# Antibody Fv variants against bacterial ribosomal protein uS15

Target, small ribosomal subunit protein uS15 (residues unprefixed): MAISQERKNEIIQEYRTHDKDTGSPEVQVAVLTAEITALNEHLREHHKDHHSRRGLLKMVGRRRHLLNYLRRKDIQRYRNLIKSLGIRR

Starting Fv (heavy chain H:, light chain L:, each numbered sequentially): VH: QVQLVQSGAEVKKPGASVKVSCKASGYTFKKYQVHWVRQAPGQGLEWIGYIQVLLGVTYYNQKFKNRVTMTRDTSTSTAYMELSRLRSEDTAVYYCARSPAPIMSKNGGMDIWGQGTTLTVSS VL: DIQMTQSPSSLSASVGDRVTITCKASQSVTEYGNNDLNWYQQKPGKAPKLLIYAGSSLASGVPSRFSGSGSGTDFTLTISPVQAEDFATYYCQQDLTNERTFGAGTKLELK

A model of the two together, with the target as the first chain:
Amino acid sequence: MAISQERKNEIIQEYRTHDKDTGSPEVQVAVLTAEITALNEHLREHHKDHHSRRGLLKMVGRRRHLLNYLRRKDIQRYRNLIKSLGIRR
Amino acid sequence: QVQLVQSGAEVKKPGASVKVSCKASGYTFKKYQVHWVRQAPGQGLEWIGYIQVLLGVTYYNQKFKNRVTMTRDTSTSTAYMELSRLRSEDTAVYYCARSPAPIMSKNGGMDIWGQGTTLTVSS
Amino acid sequence: DIQMTQSPSSLSASVGDRVTITCKASQSVTEYGNNDLNWYQQKPGKAPKLLIYAGSSLASGVPSRFSGSGSGTDFTLTISPVQAEDFATYYCQQDLTNERTFGAGTKLELK
């Protein structure tokens, strides 16, 4: 369900916007996307796990909020991120 | 050298499934997306879907979404496409191809292609 | 789903000619100043080869006689001068959306 710290660190390294970036919208959205993907896989095997389904919905909502924020602040960064992650507009 | 090497030709009956492999070498597998594209005899190119290797996120052409599954194994640098409930119309050459995944790349093109895997579906 | 319409479906040319192939998208594939349009060359029995990305950028190792232009819904691949090795089928493909779509192809034949 939760992704490993090693995997989280890989994603952070690939999506950081500068050497010290640990919390930019890019990093947060990338980590959330990996967590959402892992939770979707879990729910295919355990489709009656209503607790995890509620967690998925919360993560999707937070990702959308971060994406909306980035779109307002910098449209090119927003575009680059959604194309890199394959996120629907 | 950068290359994608696909598994060999397959002959299947209608209703069966096929799983084609695509082994990457010579580059950092996790930095790319892997697409699958097919071409029926005498026809054009048809995009099936892709997997974002680092994140495992998949996107499928709506035509195939109920029959296709794309996966990857980062430890062997291998992508897979499985197509189920095969029909004679699925007879085609199936290609894997990479495109850049990093957020800084403006190149969304498929720059390296596998050699193709011929699938024949006949009774 | 963005449909890509290529024209012509085939054409004949001689070595030395200037050839243009067009690609029209059902909706704009230009977003925030970026042209999400690629061109590929395919010879019989071979995998496609990327020629042009981002509407007009030449892929690595592709000769400068190939050029791409256009924006929005209308794009053009130009080959000038045509060489013997250029007789092949050419495809446009949009990558604005996750669902990539190819044009139906344009076959360039020796006259």

All structures and binding outcomes here were predicted by computation, and none was measured in an assay.

## L:Tyr32Phe

L:Tyr32Phe had no appreciable effect on predicted binding, so the starting design remained the running best. In CDR-L1, either ring lay against Ile75 and Arg79 while the backbone hydrogen-bonded to Gln76. Phenylalanine also reached Arg71 and Tyr78. The hydroxyl appeared dispensable.

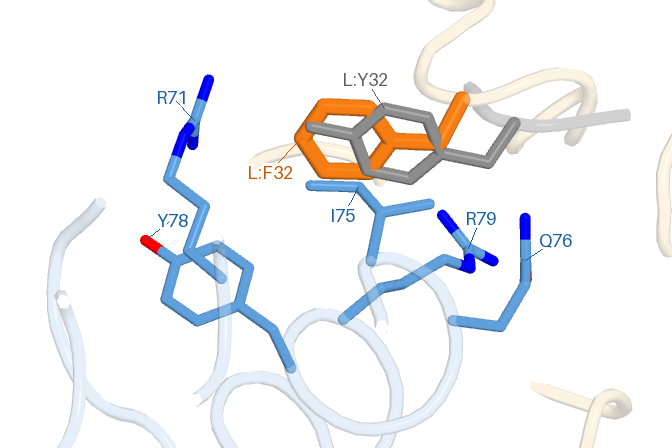
L:Tyr32Phe, with the old side chain gray, the new one orange, and target residues Arg71, Ile75, Gln76, Tyr78 and Arg79 blue. Each close-up shows one of several predicted models, with close polar atoms joined by dashes; only those that persist from model to model count as bonds in the text.

## H:Met104Arg

Binding was modelled for H:Met104Arg, which helped, and this candidate became the running best. The CDR-H3 methionine had made no lasting target contact, and arginine only grazed Arg16 and Thr17. A polar side chain may have suited this peripheral position, but such faint contacts did not explain the gain.

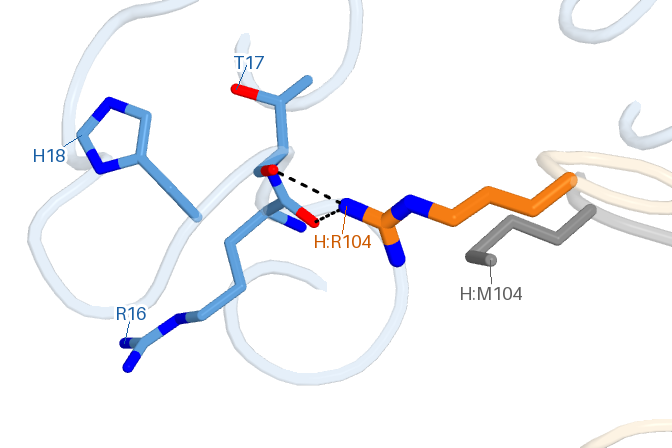
H:Met104Arg with target residues Arg16, Thr17 and His18.

## L:Asn34Val

The main point about L:Asn34Val was that it weakened the predicted interaction, and it was dropped. Valine still rested against Arg79 but could not replace the CDR-L1 asparagine's hydrogen bond to Gln76, which probably contributed to the loss.

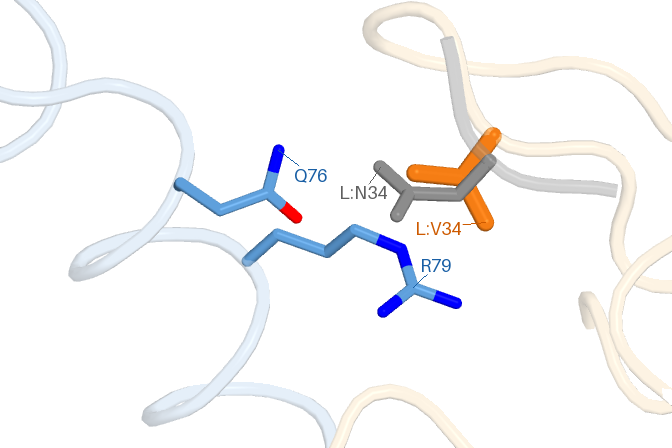
L:Asn34Val with target residues Gln76 and Arg79.

## H:Ala101Tyr/L:Asn98Thr

Set against the running best, H:Ala101Tyr/L:Asn98Thr was indistinguishable in computed binding and was not kept. In CDR-H3, alanine had brushed Ser84, and tyrosine added only glancing contact with Glu14 and Tyr15. In CDR-L3, threonine gave up asparagine's packing and hydrogen bond with the Gly86 backbone. H:Ile103 gained a backbone hydrogen bond to Ser84 but left Leu81, and L:Asp95 lost its salt bridge to Lys83. Gains and losses may have cancelled.

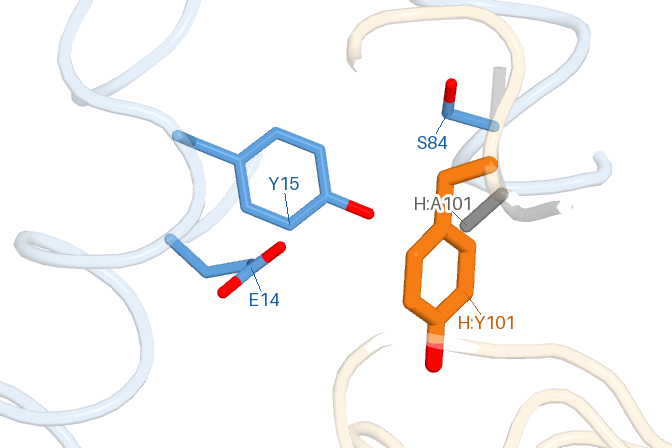
H:Ala101Tyr with target residues Glu14, Tyr15 and Ser84.

## L:Glu31Asp/L:Asn34Asp

L:Glu31Asp/L:Asn34Asp was predicted to be unfavorable and was discarded. In CDR-L1, L:Asp31 kept the salt bridges to Arg79 and Arg89, with its packing shifted from Arg89 to Arg79. L:Asp34 still bonded to Gln76 and replaced packing against Arg79 with a salt bridge, while the L:Tyr32 backbone lost its bond to Gln76. The loop may have settled less well despite the added charge pairing, though neither edit could be blamed alone.

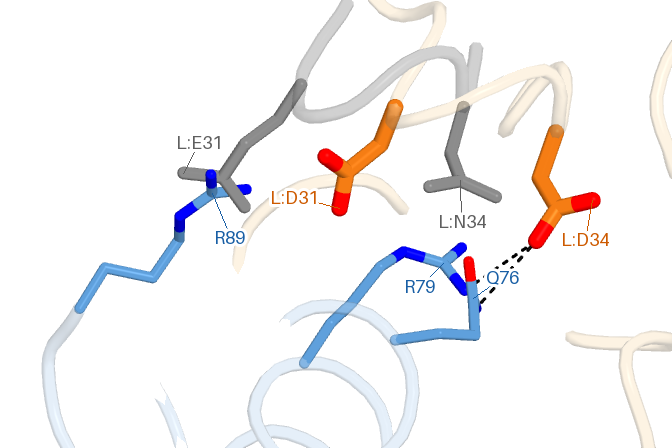
L:Glu31Asp/L:Asn34Asp with target residues Gln76, Arg79 and Arg89.

## L:Asp36Glu/L:Asn98Asp

Binding was computed for L:Asp36Glu/L:Asn98Asp, which hurt it, so the running best stood. The longer CDR-L1 acid preserved the salt bridges to Arg79 and Lys83. L:Asp98 lost the hydrogen bond to Gly86 and merely skimmed Gly86, Ile87 and Arg88. Elsewhere, H:Tyr50 met Gly86, H:Leu54 left Tyr15, and L:Arg100 came near the similarly charged Lys83. That repulsion may have contributed, but the two edits were not separated.

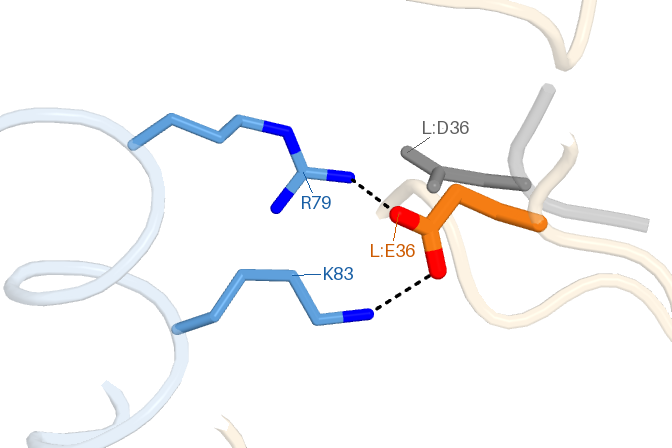
L:Asp36Glu with target residues Arg79 and Lys83.

## H:Ile103Pro

H:Ile103Pro left the predicted interaction essentially alone and was not adopted. The CDR-H3 isoleucine had lain against Tyr15 and Leu81, whereas proline held only Tyr15. The salt bridge from L:Asp95 to Lys83 also disappeared. Nonpolar contact with Tyr15 was perhaps enough here.

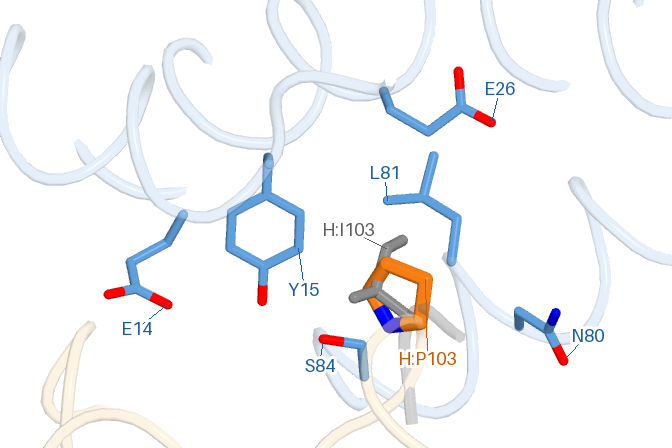
H:Ile103Pro with target residues including Tyr15, Glu26, Asn80 and Leu81.

## L:Glu31Arg

Compared with the running best, L:Glu31Arg was inferior in modelled binding and was rejected. Glutamate had formed salt bridges with Arg79 and Arg89, while arginine scarcely reached Arg89. H:Leu54 also slipped off Tyr15. The likely cause was placing a positive charge beside an already basic patch.

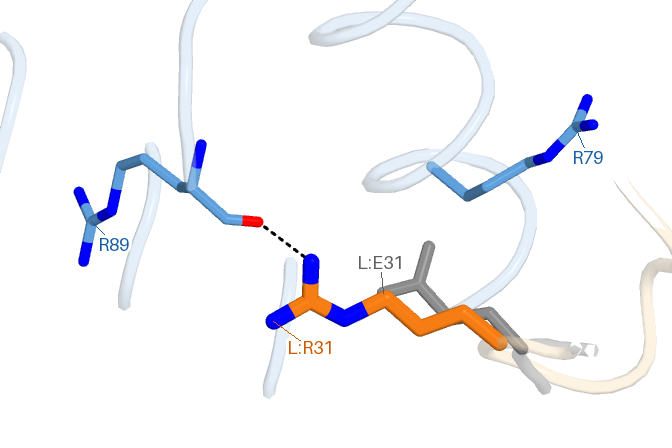
L:Glu31Arg with target residues Arg79 and Arg89.

## H:Lys30Val

For H:Lys30Val, the predicted effect was neutral, and lysine stayed. This CDR-H1 residue had packed against Glu10 and formed a salt bridge with it, whereas valine hardly touched it. Salt bridges can contribute little when water competes for the charges, which may have applied here.

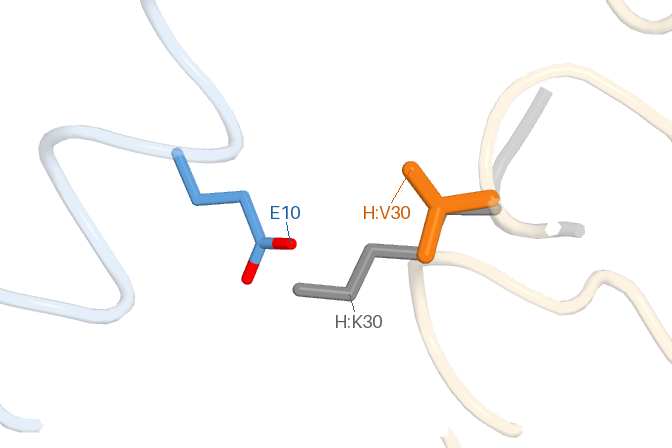
H:Lys30Val with target residue Glu10.

## L:Asp36Tyr

Binding was modelled for L:Asp36Tyr, which hurt it severely, and the edit was dropped. Tyrosine exchanged the salt bridges to Arg79 and Lys83 for a hydrogen bond to Gln76. L:Tyr32 lost its hold on Gln76 and Arg79, and H:Leu54 left Tyr15. New contacts from H:Tyr50, L:Glu31 and L:Asn98 did not compensate. Both the missing charge and the added bulk probably mattered.

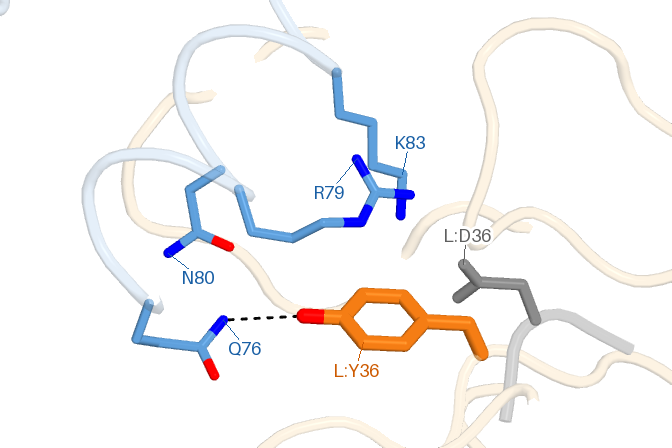
L:Asp36Tyr with target residues Gln76, Arg79, Asn80 and Lys83.

## H:Leu55Asn

The main point about H:Leu55Asn was that it greatly weakened the predicted interaction, so leucine stayed. The CDR-H2 backbone still bonded to Arg7, but packing against Ile11 vanished. So did the hydrogen bond from H:Gln52 to Tyr15 and the salt bridge from L:Glu31 to Arg79. Asparagine is close to leucine in size, suggesting that its polarity was the mismatch with this hydrophobic patch.

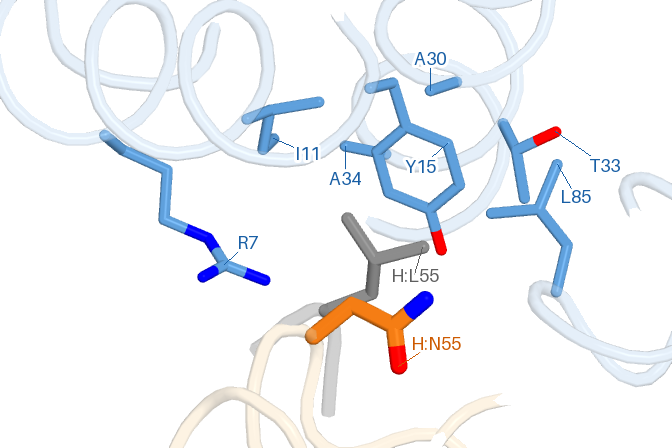
H:Leu55Asn with target residues including Arg7, Ile11, Tyr15 and Leu85.

## H:Pro102Ser

Set against the running best, H:Pro102Ser was superior in predicted binding and replaced it. The CDR-H3 proline had pressed against Lys83 and Ser84, while serine only brushed Ser84. The contacts did not explain the gain, although removing proline's backbone constraint may have let the loop relax.

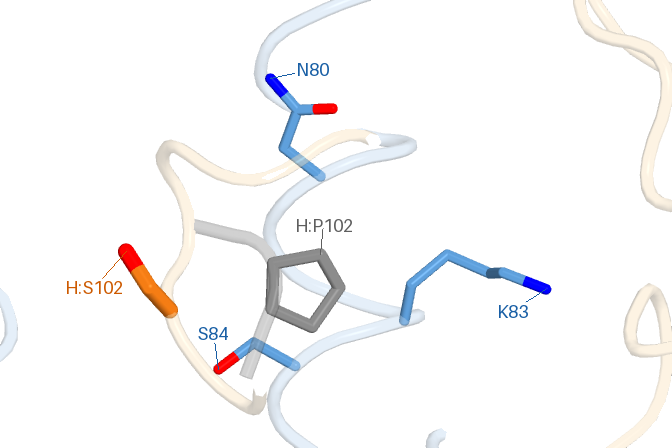
H:Pro102Ser with target residues Asn80, Lys83 and Ser84.

## L:Leu96Val

L:Leu96Val had no clear effect on computed binding and was not carried forward. The CDR-L3 leucine had made backbone hydrogen bonds to Lys83 and Arg88, and valine retained just a faint contact with Lys83. Those bonds apparently added little.

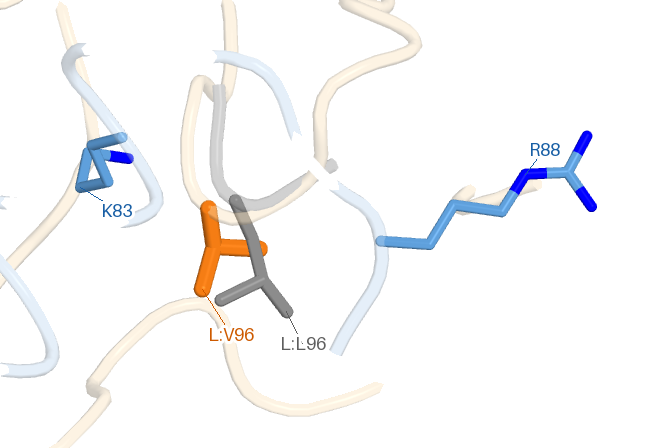
L:Leu96Val with target residues Lys83 and Arg88.

## H:Gln33Phe/H:Gly108Trp

Binding was computed for H:Gln33Phe/H:Gly108Trp, which helped, making this candidate the running best. In CDR-H1, glutamine had only skirted Lys83 and Ser84, whereas phenylalanine lay across Ser84, Leu85 and Gly86. In CDR-H3, glycine had made no stable contact, whereas tryptophan covered Asn80, Lys83 and Ser84. H:Tyr50 and H:Val57 took over packing against Gly86 from H:Tyr59 and L:Asn98, and H:Tyr50 replaced H:Tyr59 in bonding to its backbone. The rings plausibly filled space around the end of the target helix, but neither could be credited alone.

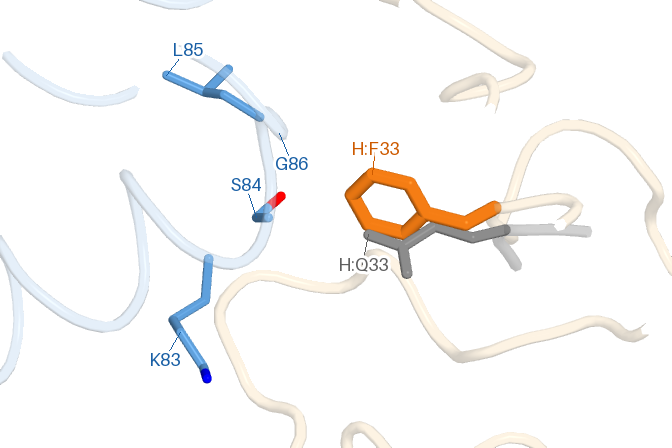
H:Gln33Phe with target residues Lys83, Ser84, Leu85 and Gly86.

## H:Gln52Asn

H:Gln52Asn left the modelled interaction about where it was, and glutamine was retained. The shorter CDR-H2 amide kept the hydrogen bond to the Ser84 backbone and traded the one to Tyr15 for one to the Leu85 backbone, seemingly an even exchange.

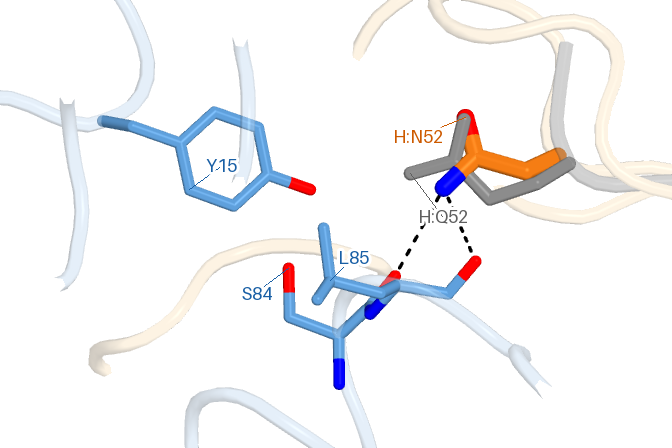
H:Gln52Asn with target residues Tyr15, Ser84 and Leu85.

## H:Tyr59His

Compared with the running best, H:Tyr59His was indistinguishable in predicted binding and was not kept. Either ring at this CDR-H2 position rested against Arg88, which apparently sufficed, although L:Asn98 lost a hydrogen bond to the Arg89 backbone.

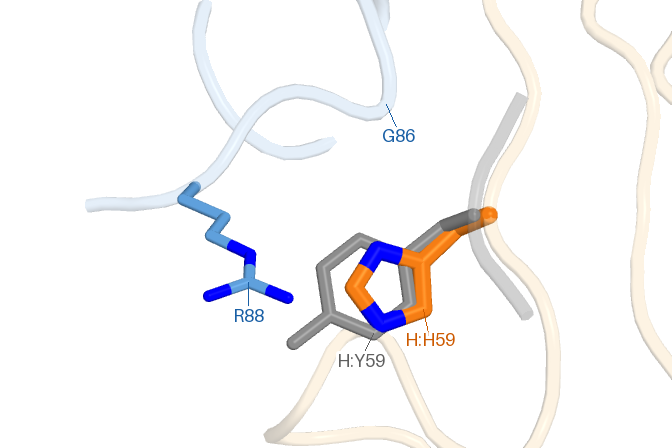
H:Tyr59His with target residues Gly86 and Arg88.

## H:Gln33Phe/H:Pro102Ser/H:Met104Arg/H:Gly108Trp

The best design overall carried these edits, and its predicted binding was far better than that of the start, with a confidently modelled interface.

Its sequence: VH: QVQLVQSGAEVKKPGASVKVSCKASGYTFKKYFVHWVRQAPGQGLEWIGYIQVLLGVTYYNQKFKNRVTMTRDTSTSTAYMELSRLRSEDTAVYYCARSPASIRSKNWGMDIWGQGTTLTVSS VL: DIQMTQSPSSLSASVGDRVTITCKASQSVTEYGNNDLNWYQQKPGKAPKLLIYAGSSLASGVPSRFSGSGSGTDFTLTISPVQAEDFATYYCQQDLTNERTFGAGTKLELK

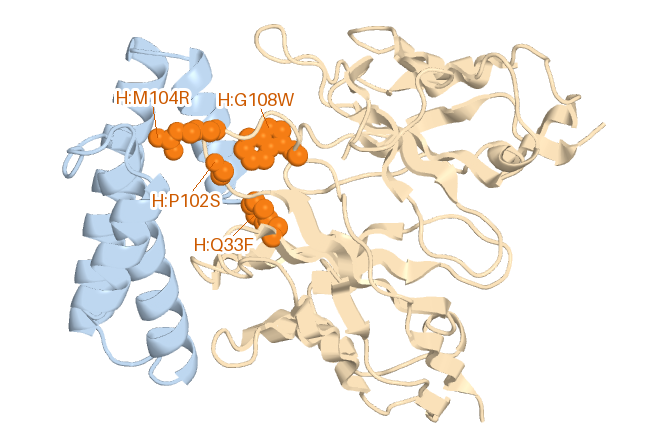
The whole complex, with the target pale blue, the binder pale orange, and H:Phe33, H:Ser102, H:Arg104 and H:Trp108 as orange spheres.

## What the predictions favored

The predictions favored a hydrophobic side chain at H:55, against Ile11 and Leu85, and acids in CDR-L1: L:Asp36 facing Arg79 and Lys83, and L:Glu31 facing Arg79 and Arg89. Beside these, L:Asn34 supplied an amide for Gln76. They also favored the aromatic pair H:Phe33 and H:Trp108 around Ser84 and, for less evident reasons, serine at H:102 and arginine at H:104. Positions H:30, H:52, H:59, H:103, L:32 and L:96 tolerated the replacements tried.

The predictions argued most strongly against a polar amide at H:55 and a bulky, uncharged ring at L:36. They also disfavored a positive charge at L:31, valine at L:34, and both paired edits that resized one light-chain acid while adding another, so extra negative charge did not guarantee better predicted binding to this basic surface.